Client: The target is the Asp23/Gls24 family envelope stress response protein from the Terrabacteria group, possibly just one domain of it.

Target sequence: MSETDQTAERDQTGEPTEPAPQTNESWSPDAVDAVESAVLGVPGVAELYRAKPTLQSAVAAVQRISARGEPPRVVVDGDVLRVVIATDGFAPAPQVARAVHDAALAAAEAAGHALSRVDVRVARVG

Starting minibinder: SEEYVFVFRFPKNAKKGSAIVIVHTADGKKQVLIPNVEEMTSQELIDLAKQYGATKAEIKWKAD

Structure prediction before any mutation:
């Protein structure tokens, strides 16, 4: 093992001191998939649409397309998760939206991601 | 199907209770306090938006 330079360990550049233009790179594709699957499993959700990204989120979404072949449907903007759904028209939209929040928050936390808010856009009822 | 859009903004610790419904009218956004919005049906929420001539509303819970 080559002698490791002690000054290099001081910087610990593998740590989150990396410049912040890549905030959504802290979410792995598996974490995104877990959240999307959790949302789709909520009774009353008929469809998960692709949330529209901010400029920063659009750059990260393009990178994920090249790695996985399709863009993520949920968008993380800082510590706010944005989800866009249609409901089935039978379950009340406010209750479906609360359940989506709870499921998405739980899945994100299980993947190691703290969120301050989940915004659930019901773009179509029924 | 309906062309109404509702955006539910849930803080992490949002508890059931009163929410502020912000209806987006042609004349600007108007706030309505709704006790127990989660007890509303989808049609009741749509009817509220219709009452204000709006097709979009935001629903926000108070932060703790």
């Amino acid at each position: 093992m080559s002698e490791t330079d002690q000054t290099a360990e001081r910087d610990q550049t593998g740590e989150p001191t990396e410049p912040a233009p890549q905030t959504n790179e802290s979410w792995s594709p598996d974490a995104v998939d877990a959240v999307e699957s959790a949302v789709l499993g909520v009774p009353g959700v008929a469809e998960l649409y692709r949330a529209k990204p901010t400029l920063q989120s659009a750059v990260a979404a393009v990178q994920r397309i090249s790695a996985r072949g399709e863009p993520p449907r949920v968008v993380v903007d800082g510590d706010v998760l944005r989800v866009v759904i249609a409901t089935d028209g039978f379950a009340p939209a406010p209750q479906v939206a609360r359940a989506v929040h709870d499921a998405a928050l739980a899945a994100a936390e299980a993947a190691g991601h703290a969120l301050s808010r989940v915004d659930v856009r019901v773009a179509r009822v029924g | 199907s309906e062309e109404y859009v509702f955006v539910f903004r849930f803080p992490k610790n949002a508890k059931k209770g009163s929410a502020i419904v912000i209806v987006h009218t042609a004349d600007g956004k108007k706030q309505v306090l709704i006790p127990n919005v989660e007890e509303m049906t989808s049609q009741e929420l749509i009817d509220l938006a219709k009452q204000y001539g709006a097709t979009k509303a935001e629903i926000k819970w108070k932060a703790d």

Consultant: All structures and binding outcomes here are computational predictions, and none has been measured.

Client: What does arginine in place of the binder's Lys16 do?

Consultant: The predicted effect is neutral. This loop lysine only grazes the target's Arg98, and arginine puts a like charge near it at no apparent cost. The starting design remains the baseline.

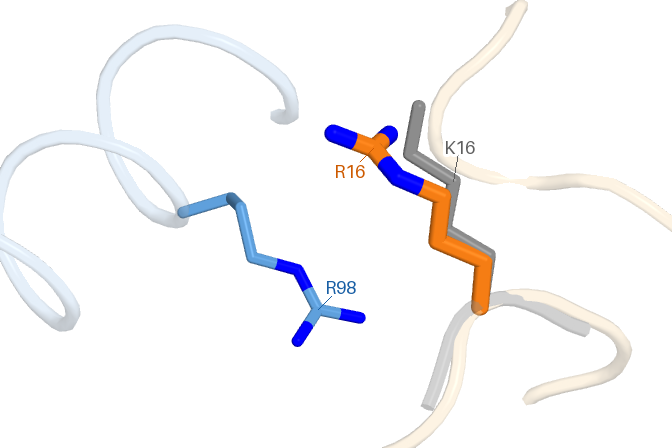
Arginine in place of Lys16 beside the target's Arg98, with the old side chain gray, the new one orange and target residues blue. Only one of the repeated predictions is pictured each time, with dashes for its possible hydrogen bonds; the text goes by what most predictions agree on, which may be fewer bonds.

Client: And valine in place of Ala14, in the same loop?

Consultant: The predicted effect is negative. Valine keeps alanine's backbone hydrogen bond to the target's Arg98 and adds packing against Arg98 and His101. However, the binder's Val5 loses the target's Ala123, and its Glu38 stops packing on Arg98. The branched side chain may nudge the binder out of position.

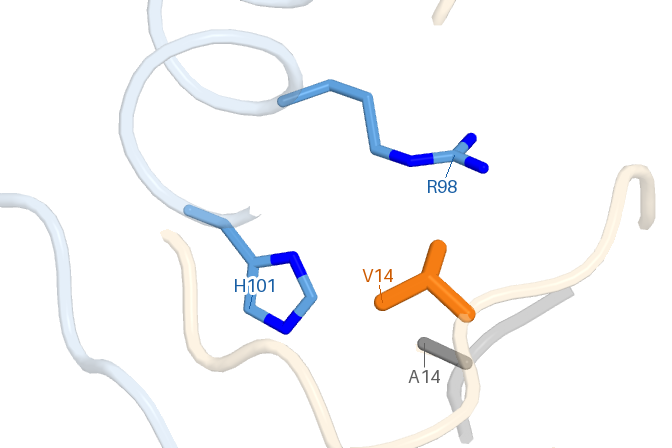
Valine in place of Ala14, with the target's Arg98 and His101.

Client: What about glutamate in place of Ser1?

Consultant: That has a negative predicted effect. Serine brushes the target's Arg124, while glutamate finds no lasting partner. So small a change in contacts does little to explain the result.

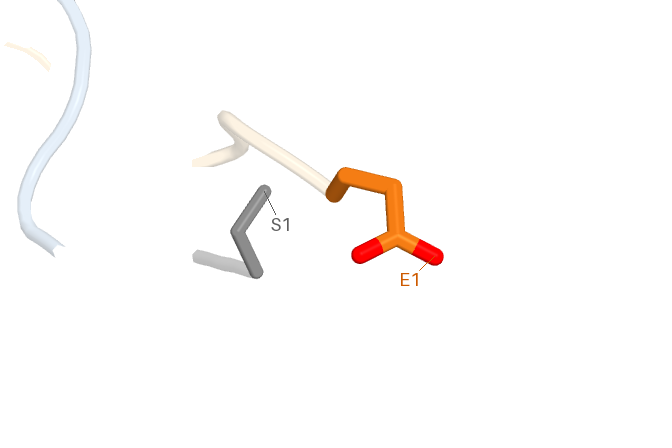
Glutamate in place of Ser1, with the old binder overlaid on the new pose and no target residue close enough to draw.

Client: How does arginine in place of Ser42 fare?

Consultant: The predicted effect is strongly negative. This serine, in the binder's helix, hydrogen-bonds to the backbone of the target's Ala93. The mutant has no reliable bound arrangement, probably because arginine is too long for so close an approach.

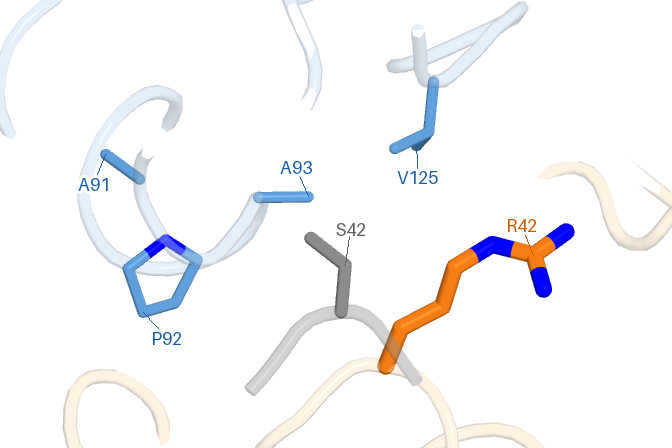
Arginine in place of Ser42, with the target's Ala91, Pro92, Ala93 and Val125.

Client: Isoleucine in place of Leu45, on that helix?

Consultant: The prediction shows a large negative effect. Leucine lightly touches the target's Pro94, whereas isoleucine rests against it. The binder's Ser42 gains contact with the target's Val125, but its Val5 loses Ala123 and its Lys56 leaves Arg121. Branching near the backbone may shift how the helix sits.

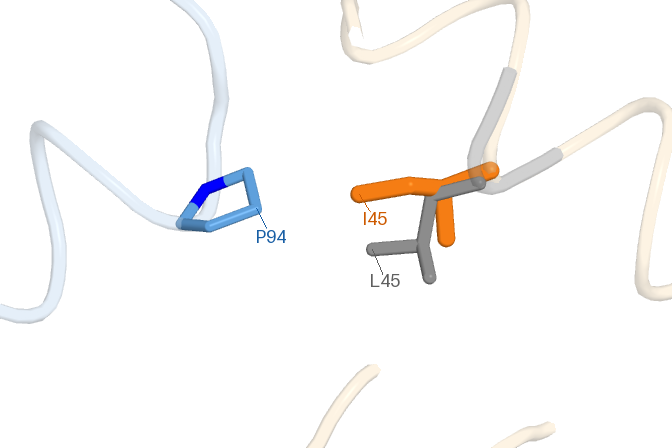
Isoleucine in place of Leu45, with the target's Pro94.

Client: What happens with arginine in place of Glu38?

Consultant: The predicted effect is sharply negative. This loop glutamate packs against the target's Arg98, forms a salt bridge with it, and makes a backbone hydrogen bond to Gln95. With arginine, no dependable complex emerges, plausibly because attraction becomes repulsion.

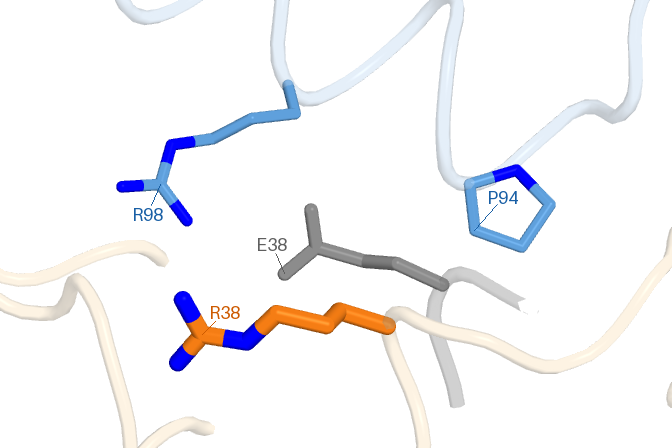
Arginine in place of Glu38, with the target's Pro94 and Arg98.

Client: And glutamine in place of Ala14?

Consultant: The predicted effect is negligible. The backbone hydrogen bond to the target's Arg98 gives way to a glancing contact, so that bond seems dispensable. Since the larger glutamine is tolerated, valine's trouble is more likely shape than size.

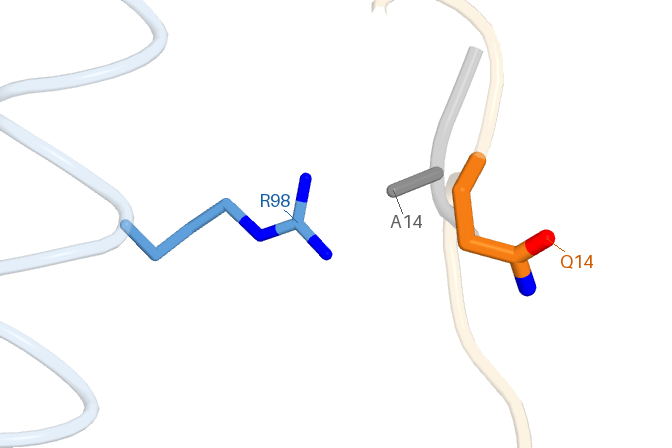
Glutamine in place of Ala14, with the target's Arg98.

Client: What about tyrosine in place of Phe6?

Consultant: Its predicted effect is very negative. Phe6, in the binder's first strand, pairs backbone to backbone with the target's Val122, and the mutant has no convincing placement. That bond does not explain why a side-chain hydroxyl matters. Perhaps it disturbs the binder's own packing.

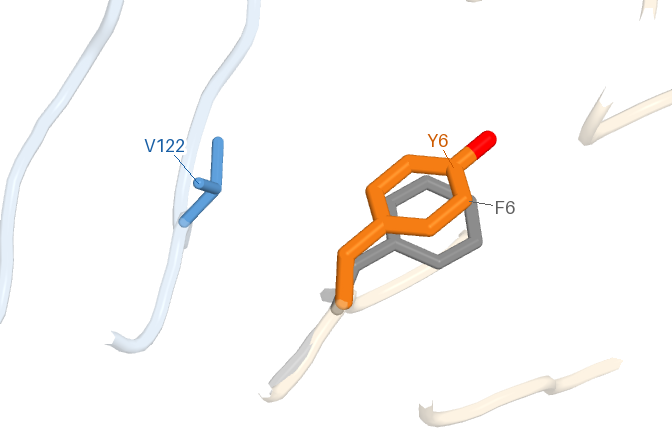
Tyrosine in place of Phe6, with the target's Val122.

Client: Tyrosine in place of Leu45?

Consultant: This substitution has a strongly negative predicted effect. Leucine's light touch on the target's Pro94 gives way to no trustworthy docking at all. Together with isoleucine, this suggests a space that accepts neither a bulky ring nor different branching.

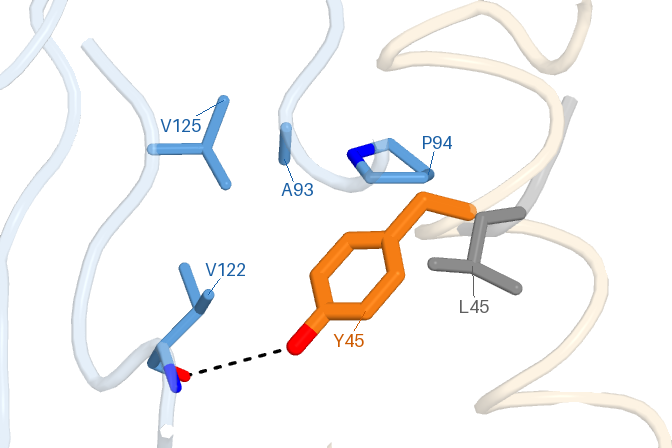
Tyrosine in place of Leu45, with the target's Ala93, Pro94, Val122 and Val125.

Client: How about serine in place of Lys16?

Consultant: The predicted effect is essentially nil. Serine skims the target's Arg98 just as lysine does, so neither length nor charge appears important here.

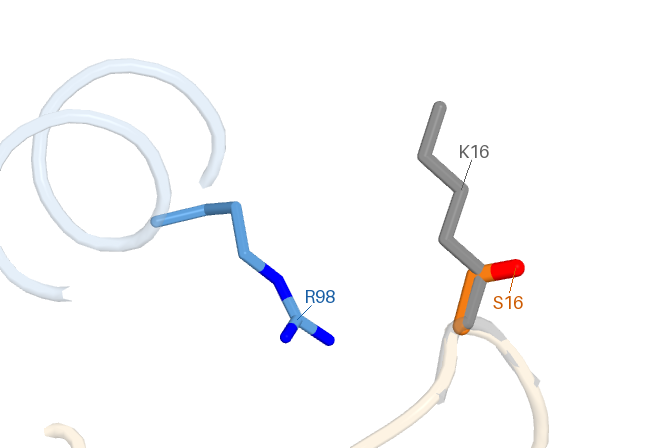
Serine in place of Lys16, with the target's Arg98.

Client: What does glutamine in place of Glu38 do?

Consultant: The predicted effect is heavily negative. The backbone hydrogen bond to the target's Gln95 survives, but the salt bridge and packing with Arg98 vanish. The binder's Val5 and Lys56 also draw away from the target's Ala123 and Arg121. Glutamine is nearly glutamate's shape, so both substitutions here point to a need for negative charge.

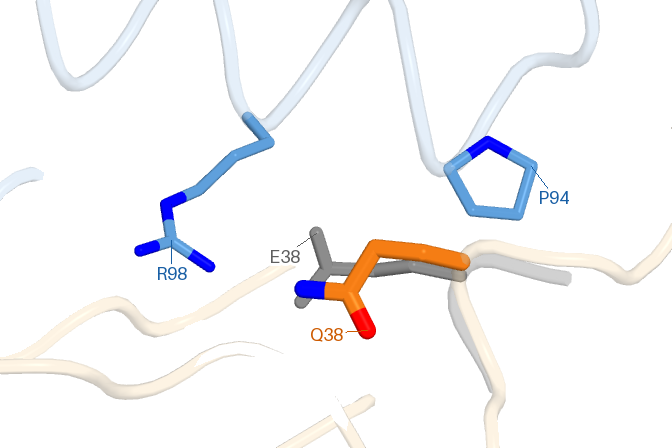
Glutamine in place of Glu38, with the target's Pro94 and Arg98.

Client: And glutamate in place of Lys12?

Consultant: Here the predicted effect is negative. Lysine, just past the first strand, forms a salt bridge with the target's Glu109, packs on Leu105 and Ser116, and bonds backbone to backbone with Ser116. Glutamate keeps only the Ser116 packing. The binder's Pro11 also loses its hydrogen bond to the target's His101, though its Ile46 gains contact with Val125. Repulsion from Glu109 probably loosens this loop.

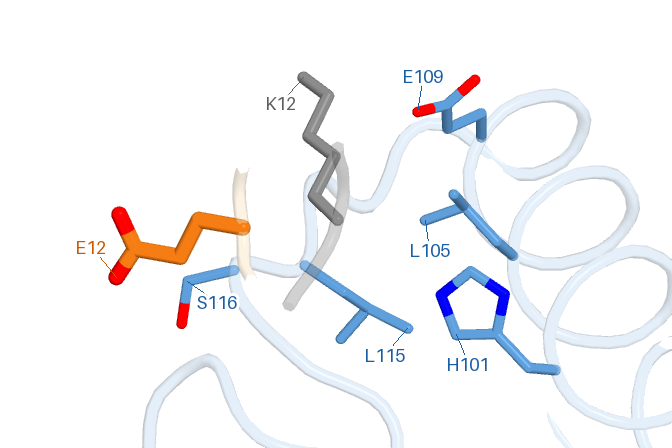
Glutamate in place of Lys12, with the target's His101, Leu105, Glu109, Leu115 and Ser116.

Client: Tyrosine in place of Ser42?

Consultant: A large negative effect is predicted. Tyrosine trades the hydrogen bond to the target's Ala93 for packing on Val125. The binder's Lys15 gains a backbone hydrogen bond to the target's Arg98, but its Val5, Phe10 and Lys56 part from Ala123, Val120 and Arg121, respectively. As with arginine, bulk seems to displace the binder.

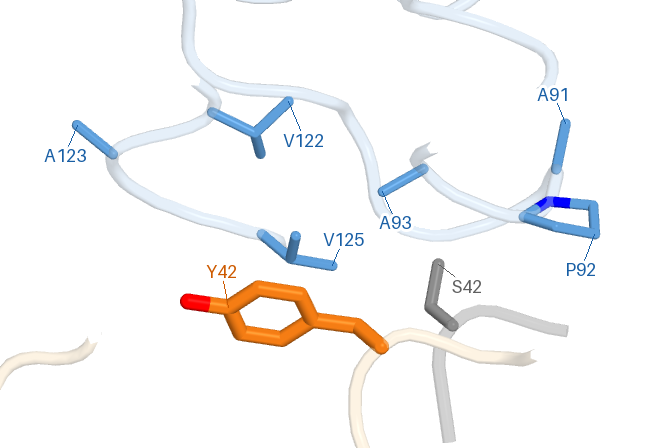
Tyrosine in place of Ser42, with the target's Ala91, Pro92, Ala93, Val122, Ala123 and Val125.

Client: What about glutamine in place of Glu2?

Consultant: The predicted effect is neutral. Glutamate, near the binder's tip, only brushes the target's Arg124 and Val125. Glutamine makes no steady contact, and apparently little is lost.

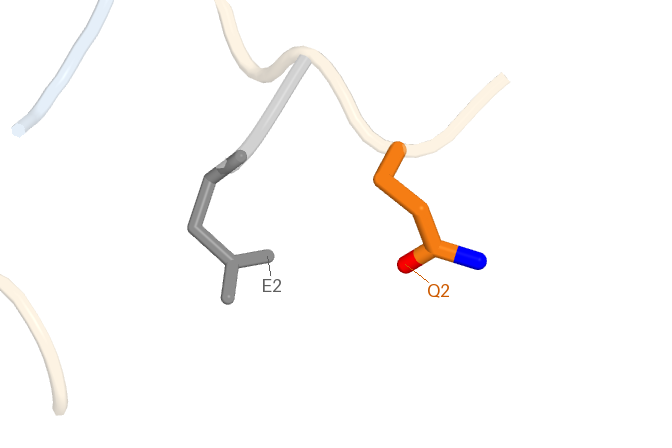
Glutamine in place of Glu2, with the old binder overlaid on the new pose and no target residue within drawing range.

Client: And tyrosine in place of Arg9?

Consultant: The prediction shows no real effect. This first-strand arginine forms a salt bridge with the target's Asp119 but also sits near the like-charged Arg117. Tyrosine keeps the packing on Asp119 and drops both charge interactions, which may roughly cancel.

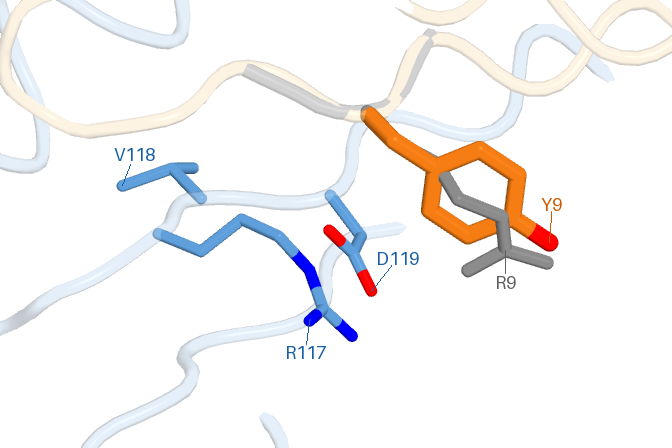
Tyrosine in place of Arg9, with the target's Arg117, Val118 and Asp119.

Client: Leucine in place of Phe8?

Consultant: The predicted effect is severely negative. Both residues pack against the target's Pro94, Ala97 and Val122 and pair with the backbone of Val120, so the contacts alone do not explain it. The aromatic ring presumably fills this hydrophobic patch more completely.

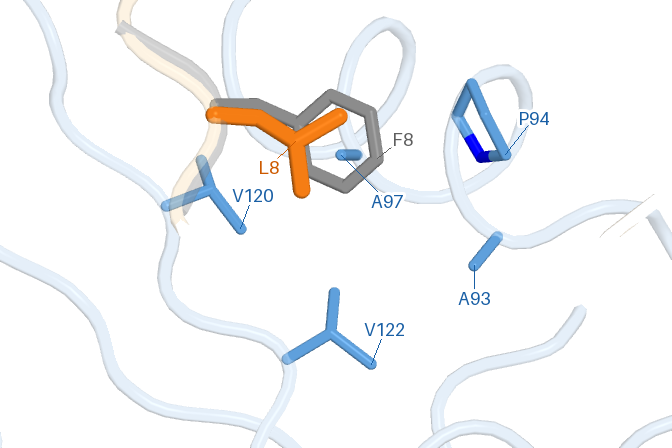
Leucine in place of Phe8, with the target's Ala93, Pro94, Ala97, Val120 and Val122.

Client: How does histidine in place of Glu2 fare?

Consultant: The predicted effect is positive, and this mutant becomes the baseline. Histidine gives up the faint contacts with the target's Arg124 and Val125, and the binder's Phe10 stops packing on Val120, neither of which accounts for a gain. Removing the charge seems insufficient, since glutamine changes little.

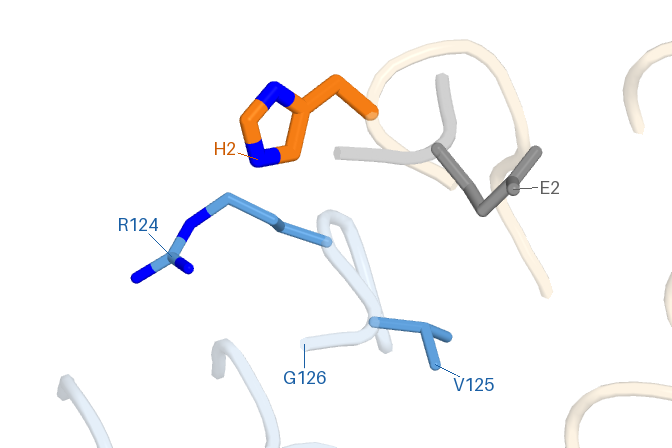
Histidine in place of Glu2, with the target's Arg124, Val125 and Gly126.

Client: On that baseline, what about aspartate in place of Ser1?

Consultant: Its predicted effect is negative, so serine stays. Neither residue holds a contact with the target, although the binder's Phe8 loses packing it has on the target's Ala93 in this baseline. Both acids fare poorly here, for no clear reason.

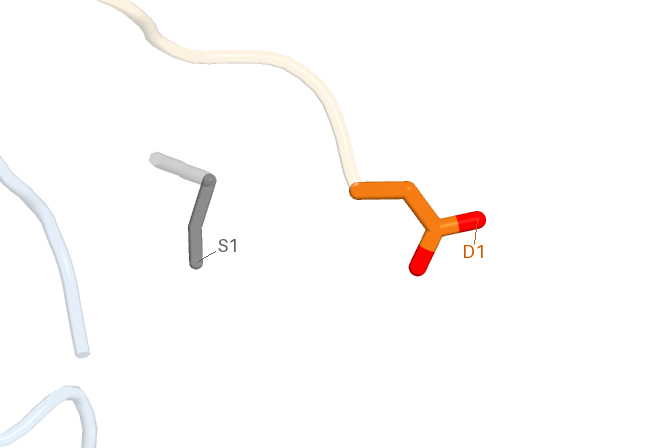
Aspartate in place of Ser1, with the old binder overlaid on the new pose and no target residue near enough to show.

Client: And phenylalanine in place of Trp61?

Consultant: The predicted effect is positive, and the substitution is kept. Either ring, on the binder's fourth strand, only grazes the target's Arg98. The binder's Phe10 regains the target's Val120 and its Lys15 gains a backbone hydrogen bond to Arg98, while its Phe8 and Glu38 lose packing on Ala93 and Arg98, respectively. The smaller ring may let neighbouring residues settle better.

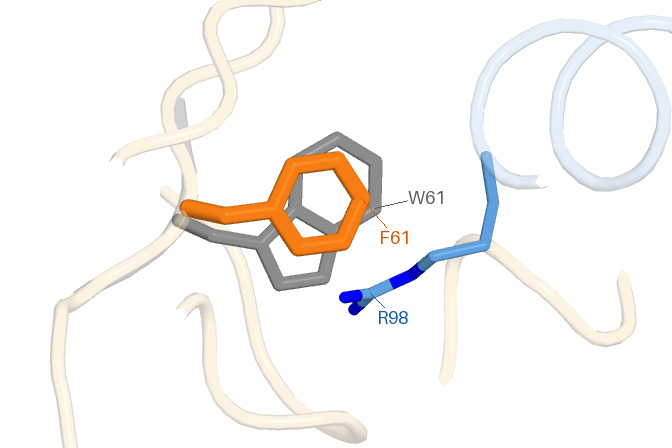
Phenylalanine in place of Trp61, with the target's Arg98.

Client: Which design is best overall?

Consultant: The one with histidine in place of Glu2 and phenylalanine in place of Trp61. It is predicted to improve on the start, with a confidently modelled interface.

Final sequence: SHEYVFVFRFPKNAKKGSAIVIVHTADGKKQVLIPNVEEMTSQELIDLAKQYGATKAEIKFKAD

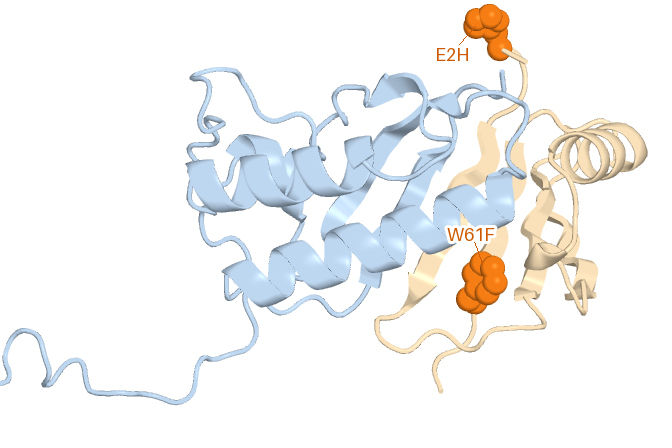
The whole final complex, with the target pale blue, the binder pale orange and the substituted side chains, His2 and Phe61, as orange spheres.

Client: What does this target want from a binder?

Consultant: The predictions favor a strand that pairs with the target's backbone at Val118, Val120 and Val122. On the binder, they favor phenylalanine at 8 for the patch around the target's Pro94 and Ala97, and phenylalanine at 6. The binder's Phe10 lies against the target's Ala97, Arg98 and His101, though it is never varied.

They also favor two charge pairs: the binder's Glu38 with the target's Arg98, and its Lys12 with Glu109. The binder's helix does best with a small, hydrogen-bonding serine at 42 and leucine at 45. Binder positions 9 and 16 look tolerant, while histidine at 2 and phenylalanine at 61 seem to help indirectly.

The predictions argue against bulk at binder positions 42 and 45, side chains branched near the backbone at 14 and 45, acids at 1 and 12, tyrosine at 6, leucine at 8, and losing the negative charge at 38.